# Reading a nanobody interface on TonB

The surface this nanobody covers combines a helical stretch, neighbouring loops and a strand near the end of the target chain. The target is the energy transducer TonB from Rubrivivax gelatinosus, possibly just one domain of it.

Target sequence: PVLGVQVDQAEVLHRPALTTSPPAPRSASPTIISARSCAPTREDYPPAAVRAEATGMTRVRFNVDASGRVSGSELVRSAGPSREHKLLDRIAMSKLSQCQFKPGTDEHGNPVGGQATVEYVWNLE

Starting nanobody: QVQLVESGGGSVQAGGSLRLSCAASGRTSSIWSMAWFRQAPGKERENVAVIVLGTPITYYAESVKGRFTISRDNAKNTVYLQMNSLKPEDTAVYYCAALKLYGFLTTDKDQYDYWGQGTQVTVSS

Folding the sequences together gives this model.
């Protein structure tokens, strides 16, 4: 249920729609504020990964404190199985961990720590 | 600058279908992904679907999975939203949005750089 649970799984990025079952007031999960200043760019794509044609999606779960800063991270999905894919994962985690987040909020709007899942797509096109 | 123009909205009976189009013009080569959002009266604008251009990667809100399909015509710089099995709950203004930020797969409206004017979709019972 949506009541009182902030679960960061891949399939739970969907926010509750307005349905026949209105949710109780909820805490909000952290969200990225200024992705442009921290996200990897095309220049971060390592030449070895380009030569190997390594592409894919890195999914990282961040712990975000009440100030909006990343306090921990966990790789949830690797971009792929190869050494080059693991390099892409490390770059994404390193860069995205520097992002400022809007902190999560409790039911009264006060900032609290929480988890945010960020998905980053490595593509050569 | 990028300009987005939605079309294809209208009124339809429940169970019907509509196809929305979003034509992008201007500096479209900088666009990483495009998305559809919707906003019903008195509600927050919410993500419906995302497509990462140049890849098969898409995302759908849970409330529309299996009913809506996002797709692209690269030759025309146009993204589509095929909406099938429409329900009165789908009634909203639908907005096209574009994201320049390389690599991101996000449903957060505050990350998107360009927005269309919106097109009304009304589903009557």
């Amino acid at each position: 249920p949506v009541l009182g649970v902030q679960v960061d799984q891949a399939e739970v990025l969907h926010r509750p729609a307005l349905t026949t079952s209105p949710p109780a007031p909820r805490s909000a999960s952290p969200t990225i504020i200024s992705a442009r200043s921290c996200a990897p760019t095309r220049e971060d794509y390592p030449p070895a990964a380009v030569r190997a044609e390594a592409t894919g999606m890195t999914r990282v779960r961040f712990n975000v404190d009440a100030s909006g800063r990343v306090s921990g991270s966990e790789l949830v999905r690797s971009a792929g199985p190869s050494r080059e894919h693991k390099l892409l994962d490390r770059i994404a985690m390193s860069k995205l961990s520097q992002c400022q987040f809007k902190p999560g909020t409790d039911e009264h709007g006060n900032p609290v720590g929480g988890q945010a899942t960020v998905e980053y797509v490595w593509n050569l096109e | 600058q990028v300009q987005l123009v939605e079309s294809g909205g209208g009124s339809v009976q429940a169970g019907g279908s509509l196809r929305l189009s979003c034509a992008a013009s201007g500096r479209t080569s900088s666009i990483w992904s495009m998305a559809w959002f919707r906003q019903a009266p008195g509600k927050e604008r919410e993500n419906v679907a995302v497509i990462v251009l140049g890849t098969p990667i898409t995302y759908y809100a849970e409330s529309v999975k299996g009913r809506f399909t996002i797709s692209r015509d690269n030759a025309k710089n146009t993204v589509y939203l095929q909406m099938n099995s429409l329900k009165p709950e789908d009634t909203a203004v639908y907005y096209c949005a574009a994201l320049k930020l390389y690599g991101f797969l996000t449903t957060d409206k505050d990350q998107y750089d360009y927005w269309g004017q919106g097109t009304q979709v009304t589903v009557s019972s």

Every structure and binding effect here is a computed estimate, plausible at best, and none is measured. Numbering runs sequentially along each chain, without an antibody scheme, and CDR1 to CDR3 are the nanobody's binding loops. Each design is compared with the parent sequence, the best so far, and its substitutions are kept only where stated.

## Tryptophan in place of Asp113

The binder's Asp113, in CDR3, forms a salt bridge with target Arg36. Is tryptophan here favourable or unfavourable for binding?

Prediction: Unfavourable. No reliable bound arrangement emerges, probably because an uncharged ring cannot replace the carboxylate that pairs with arginine.

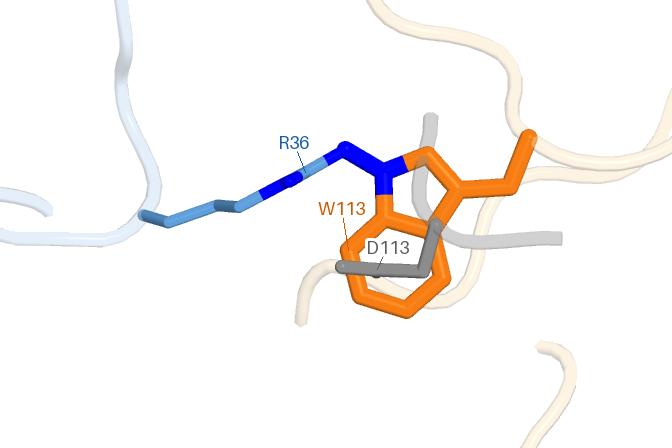
Tryptophan (orange) in place of Asp113 (gray), with target Arg36 (blue). These views use one predicted model apiece and draw its polar contacts as dashes; the text follows the consensus of the predictions, so the two can differ.

## Asparagine in place of Gln111

Gln111, in the binder's CDR3, brushes target Ile32 and Ala35. Does the asparagine variant gain or lose affinity?

Prediction: It loses affinity, and its placement is uncertain. Asparagine keeps the amide but is one carbon shorter, so reach may matter.

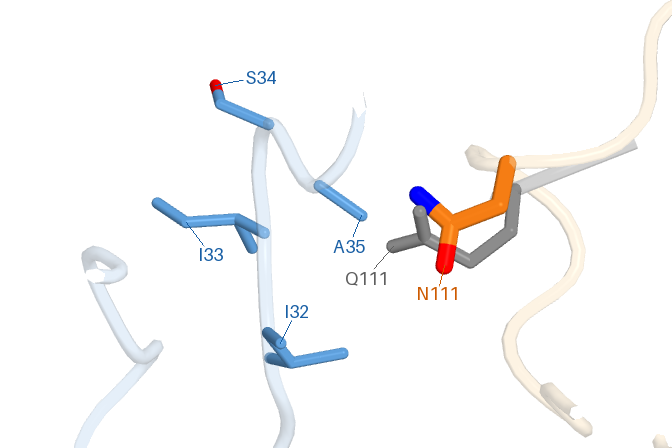
Asparagine in place of Gln111, with target residues Ile32 through Ala35.

## Valine in place of Leu101

The binder's Leu101, in CDR3, rests against Ala35 and Arg36 of the target helix. Is binding lower or higher with valine?

Prediction: Lower, with no dependable docking. Valine is shorter and branches next to the backbone, which may spoil the fit against the helix.

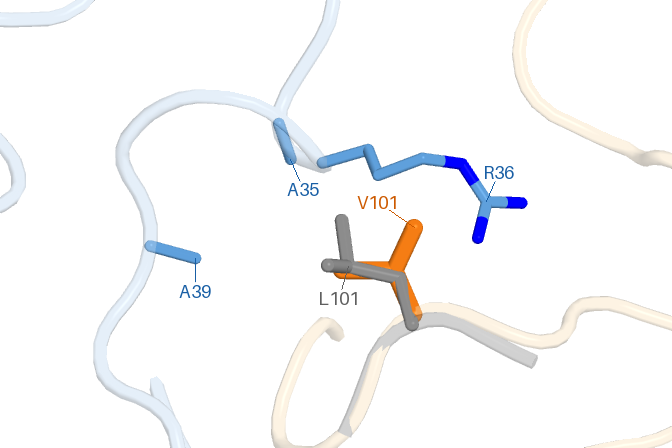
Valine in place of Leu101, with target Ala35, Arg36 and Ala39.

## Leucine in place of Thr55

Thr55, in the binder's CDR2, lies against target Asn123. Does leucine make the nanobody bind better?

Prediction: No, it binds worse, and the complex is unresolved. A larger, wholly nonpolar side chain may be a poor neighbour for the polar asparagine.

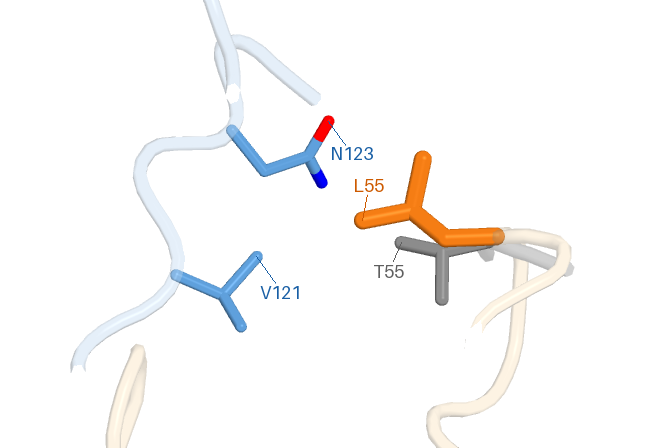
Leucine in place of Thr55, with target Val121 and Asn123.

## Arginine in place of Phe104

The binder's Phe104, in CDR3, contacts target Ile32, Ala35, Ala39, Leu96, Val118 and Tyr120. Might the arginine variant bind more poorly?

Prediction: Yes, poorer binding is expected. The nanobody finds no convincing position, plausibly because this hydrophobic patch offers nothing to offset a buried charge.

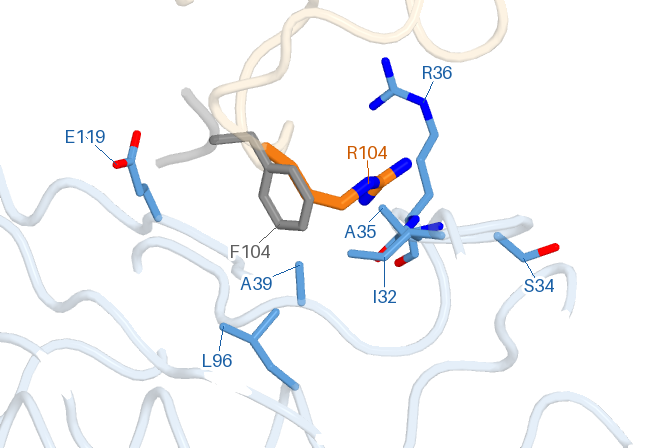
Arginine in place of Phe104, overlaid on the parent's pose, with target residues including Ile32, Ala35 and Leu96.

## Aspartate in place of Leu101

The binder's Leu101 supplies nonpolar contact with target Ala35 and Arg36. Is aspartate favourable or unfavourable here?

Prediction: Unfavourable, with no trustworthy binding mode. Despite the nearby positive charge, this position seems to need leucine's hydrocarbon surface.

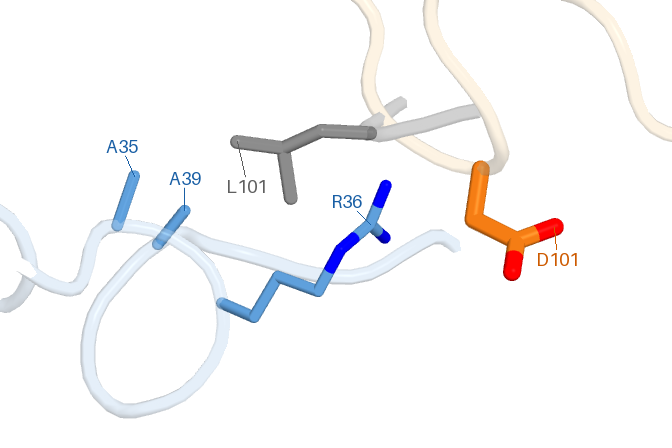
Aspartate in place of Leu101, overlaid on the parent's pose, with target Ala35, Arg36 and Ala39.

## Arginine in place of Trp32

The binder's Trp32, in CDR1, leans on target Val121 and Asn123. Does the arginine variant gain or lose affinity?

Prediction: It loses affinity. Its placement is too uncertain to assign contacts; arginine may simply fail to make up for the lost ring.

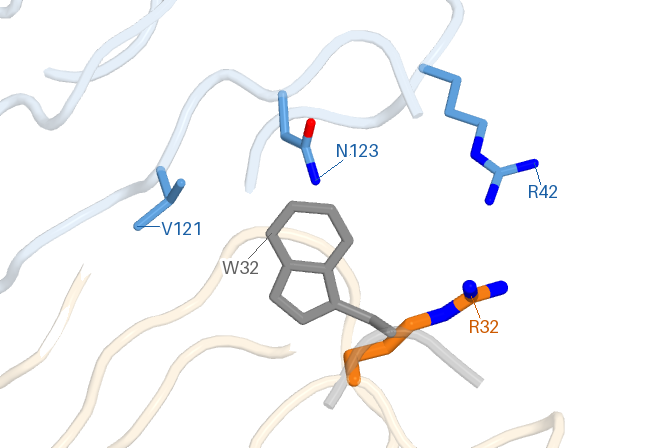
Arginine in place of Trp32, with target Arg42, Val121 and Asn123.

## Valine in place of Tyr59, methionine in place of Leu105

In the binder, Tyr59 of CDR2 makes no lasting target contact, while Leu105 of CDR3 lies against target Glu119. Is binding lower or higher after both substitutions?

Prediction: Neither; it is essentially the same, so the parent sequence stays. Val59 makes no lasting contact either. Met105 still touches Glu119 and adds a backbone-to-backbone hydrogen bond with it, while binder Phe104 loses target Ala39, Leu96 and Tyr120. These changes may cancel.

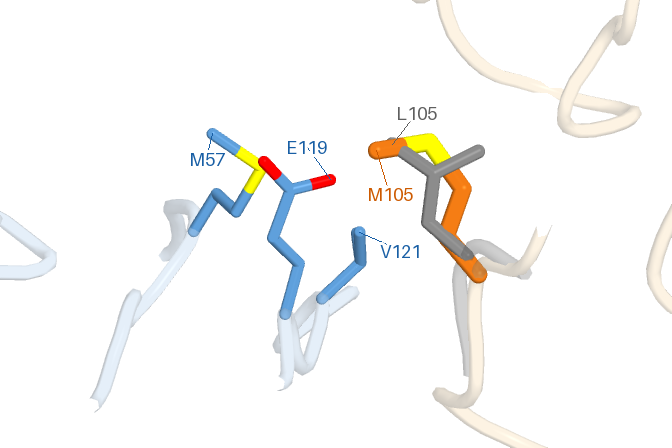
Methionine in place of Leu105, with target Met57, Glu119 and Val121.

## Isoleucine in place of Leu101

The binder's Leu101 sits against target Ala35 and Arg36. Does its isomer, isoleucine, improve binding?

Prediction: No, it binds worse, without a well-defined complex. Size and hydrophobicity are preserved, which points to shape: like valine, isoleucine branches beside the backbone.

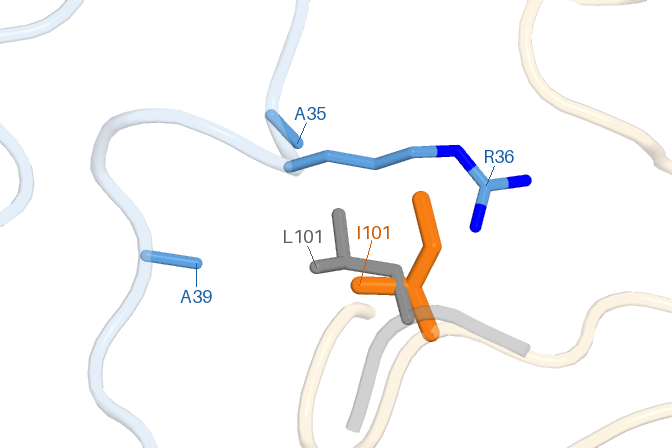
Isoleucine in place of Leu101, with target Ala35, Arg36 and Ala39.

## Tryptophan in place of Gly103, arginine in place of Leu105

In the binder's CDR3, Gly103 forms a backbone-to-backbone hydrogen bond with target Val121, and Leu105 contacts target Glu119. Might this double variant bind more poorly?

Prediction: Yes, weaker binding is expected, and the docking is unreliable. Tryptophan could obstruct the close approach to the strand that glycine permits, though arginine may also be responsible.

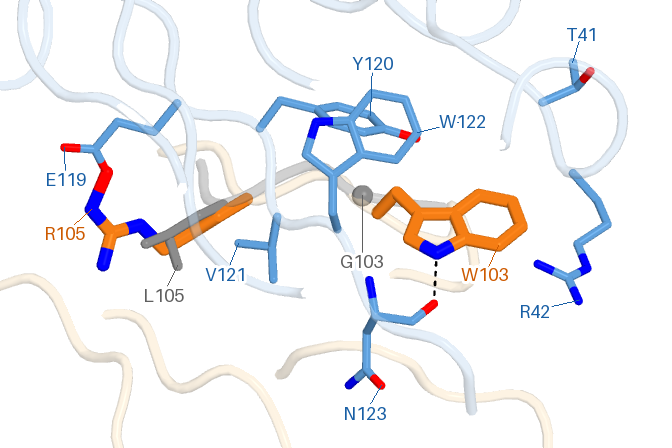
Tryptophan in place of Gly103 and arginine in place of Leu105, with target Thr41, Arg42 and Glu119 through Asn123.

## Aspartate in place of Lys100, phenylalanine in place of Tyr102

In the binder's CDR3, Lys100 has no consistent target contact. Tyr102 touches target Thr41, Arg42 and Tyr120 and hydrogen-bonds to the backbone of Asn123. Is this pair of substitutions favourable or unfavourable?

Prediction: Favourable, and this design becomes the parent sequence. The nanobody shifts, and Asp100 forms a salt bridge with target Arg36. Phe102 lies against Thr41, Arg42 and Tyr45, its backbone hydrogen-bonding to Tyr120. Binder Leu105 gains target Val121, while Phe104 loses Ala39, Leu96 and Tyr120. Better charge pairing is a plausible reason, but neither substitution is tested alone.

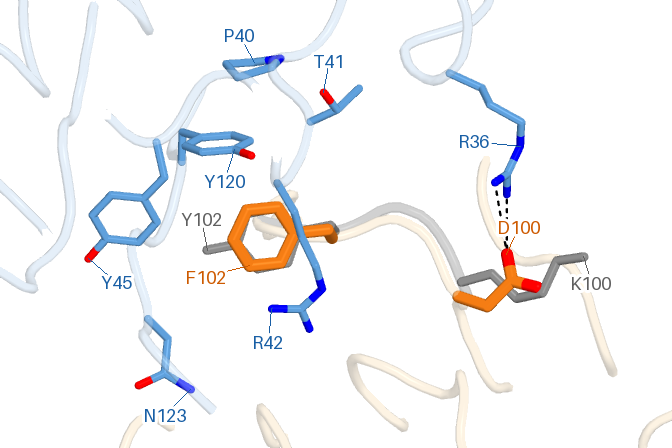
Aspartate in place of Lys100 and phenylalanine in place of Tyr102, with target residues including Arg36, Arg42, Tyr45 and Tyr120.

## Leucine in place of Phe104

The binder's Phe104 now rests on target Ile32 and Ala35. Does the leucine variant gain or lose affinity?

Prediction: It gains affinity and becomes the parent sequence. Leu104 only grazes target Ala35, Val118, Glu119 and Tyr120, so tighter packing does not explain the gain. A smaller hydrophobic group may let the loop settle more easily.

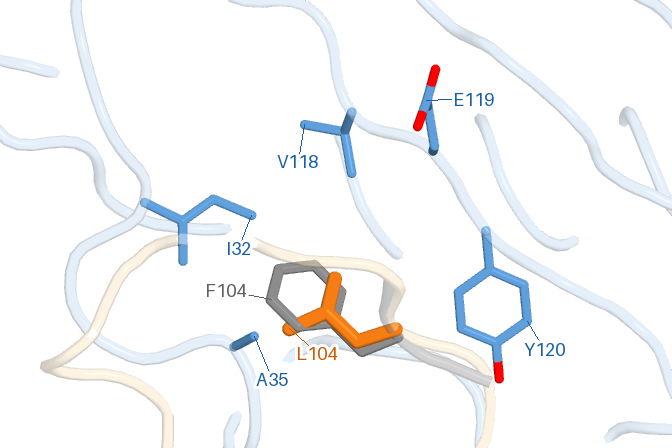
Leucine in place of Phe104, with target Ile32, Ala35 and Val118 through Tyr120.

## Tyrosine in place of Leu101

The binder's Leu101 still contacts target Ala35 and Arg36. Is binding lower or higher with tyrosine?

Prediction: Much lower, with no credible bound position. The ring is probably too bulky for a site that also disfavours shorter, charged and differently branched side chains.

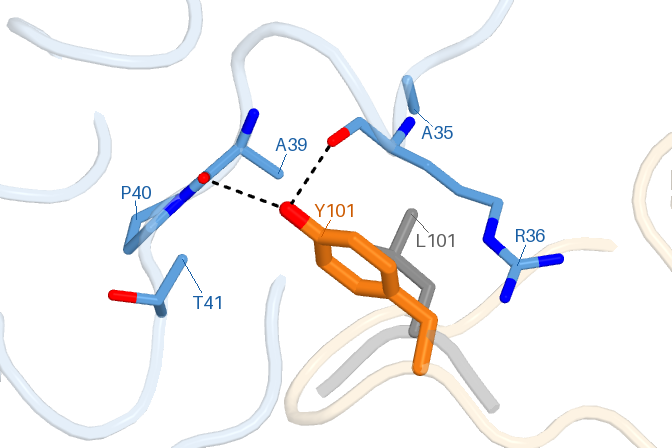
Tyrosine in place of Leu101, with target residues including Ala35, Arg36 and Ala39.

## Valine in place of Trp32

The binder's Trp32 continues to lie against target Val121 and Asn123. Does valine make the nanobody bind better?

Prediction: No, it binds worse. Val32 makes only glancing contact with target Arg42, and apparently offers little in exchange for the ring's packing.

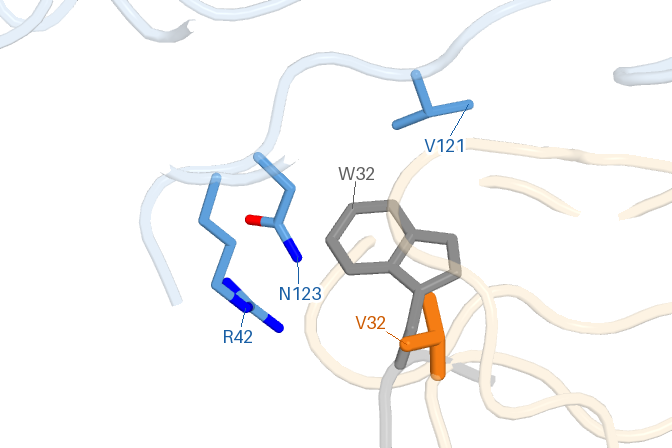
Valine in place of Trp32, with target Arg42, Val121 and Asn123.

## Tryptophan in place of Asp100, glutamate in place of Phe102

The binder's Asp100 pairs with target Arg36. Phe102 contacts target Thr41, Arg42, Tyr45 and Trp122, and its backbone hydrogen-bonds to Tyr120. Might this double variant bind more poorly?

Prediction: Yes, far poorer binding is expected, and the complex is ill-defined. A salt bridge and an aromatic contact surface are removed together, so either loss could be responsible.

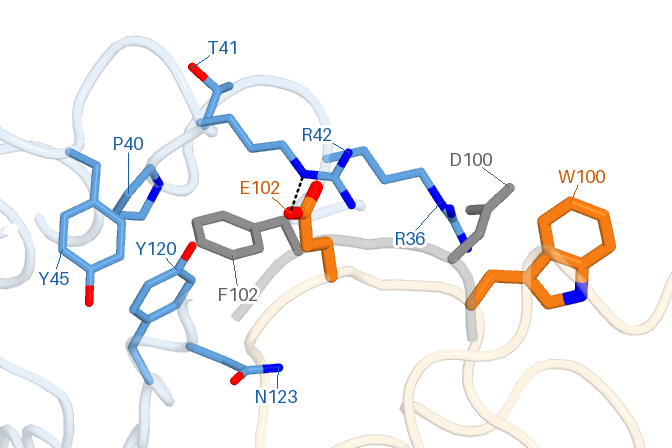
Tryptophan in place of Asp100 and glutamate in place of Phe102, with target residues including Arg36, Thr41, Arg42 and Tyr45.

## Lysine in place of Trp32

The binder's Trp32 covers target Val121 and Asn123. Is lysine here favourable or unfavourable for binding?

Prediction: Favourable, giving a new parent sequence. Lys32 sits near target Arg42, a like charge that should repel it, so the contacts do not explain the gain. Nor is there a simple charge rule, since arginine here was unfavourable, albeit in an earlier parent.

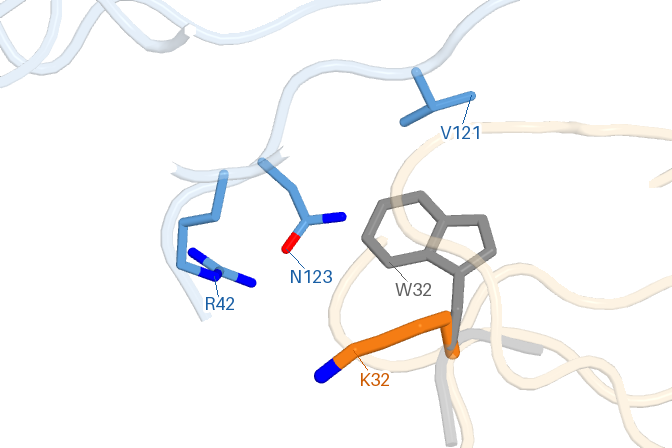
Lysine in place of Trp32, with target Arg42, Val121 and Asn123.

## Lysine in place of Ile57, tryptophan in place of Asp100

The binder's Ile57, in CDR2, rests on target Val121, and the backbone of Asp100 now hydrogen-bonds to target Arg36. Does this double variant gain or lose affinity?

Prediction: It loses a great deal of affinity, and no reliable arrangement emerges. Lysine puts a charge at a nonpolar contact, while tryptophan removes an acid beside Arg36. Both designs carrying Trp100 fare very badly, but neither isolates it.

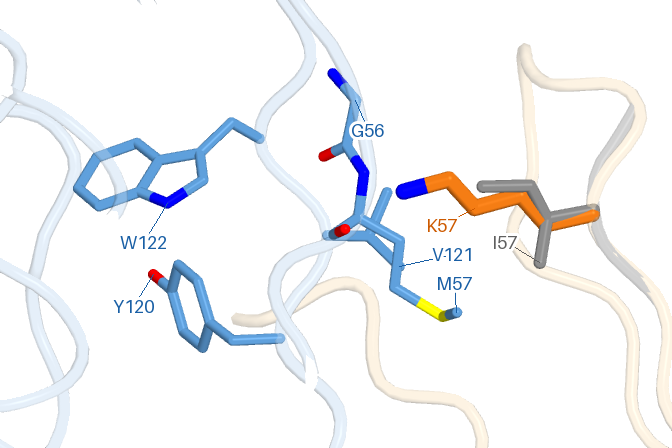
Lysine in place of Ile57, overlaid on the parent's pose, with target residues including Met57, Tyr120 and Val121.

## Tryptophan in place of Leu104

The binder's Leu104 lightly touches target Ala35, Val118, Glu119 and Tyr120. Is binding lower or higher with tryptophan?

Prediction: Much lower, even though Trp104 lies firmly against target Ile32, Ala35 and Val118. Its bulk may hinder the rest of the loop, consistent with leucine outperforming phenylalanine.

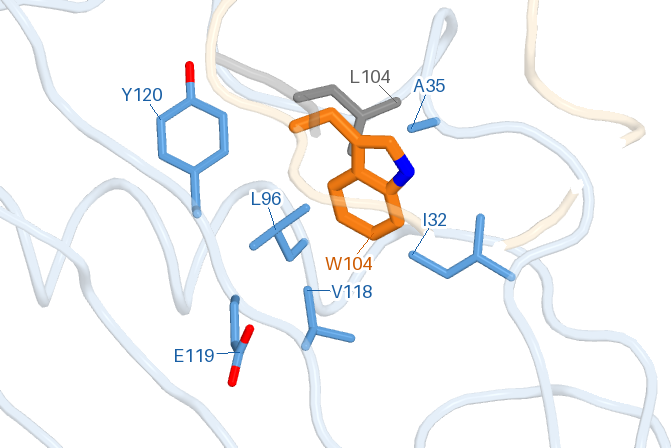
Tryptophan in place of Leu104, with target residues including Ile32, Ala35 and Val118.

## What the target wants from a binder

The best design carries lysine in place of Trp32, aspartate in place of Lys100, phenylalanine in place of Tyr102 and leucine in place of Phe104. It is predicted to bind far better than the starting nanobody, with a confidently modelled interface.

Final nanobody: QVQLVESGGGSVQAGGSLRLSCAASGRTSSIKSMAWFRQAPGKERENVAVIVLGTPITYYAESVKGRFTISRDNAKNTVYLQMNSLKPEDTAVYYCAALDLFGLLTTDKDQYDYWGQGTQVTVSS

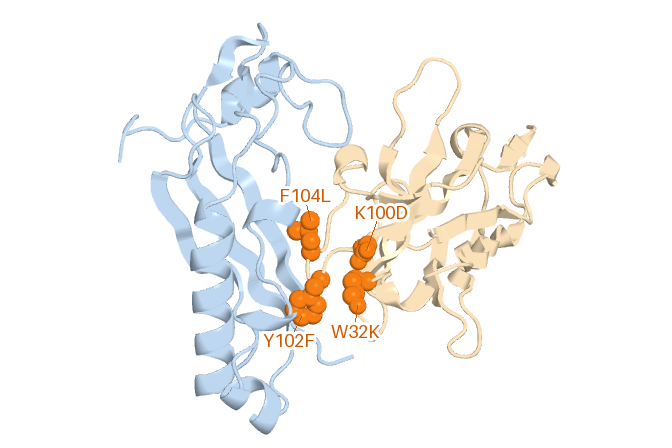
The whole final complex, with the target pale blue, the binder pale orange and side chains that differ from the start as orange spheres.

The predictions favour an interface carried mainly by CDR3. Around target Arg36 they favour acidic binder residues: Asp113 makes a salt bridge, and Asp100, introduced together with Phe102, ends up hydrogen-bonding through its backbone. Binder position 101 prefers leucine to every alternative tried, and Gln111 reaches the backbone of target Ile32 and Ile33. An aromatic ring at binder position 102 lies against target Thr41, Arg42, Tyr45 and Tyr120.

Along the target strand, binder Gly103 and Leu105 make backbone hydrogen bonds with Val121 and Glu119, respectively. Binder Val52, Ile57 and Leu105 surround target Val121 with nonpolar side chains, while the small, polar Thr55 meets Asn123. Position 104 does best with a medium-sized hydrophobic side chain, and position 32 with lysine, for reasons that remain unclear.

The predictions argue against large rings at binder positions 101 and 104, charges at those same positions, shortening Gln111, leucine at 55 and giving up the acid at 113. More contact from one side chain need not mean better predicted binding.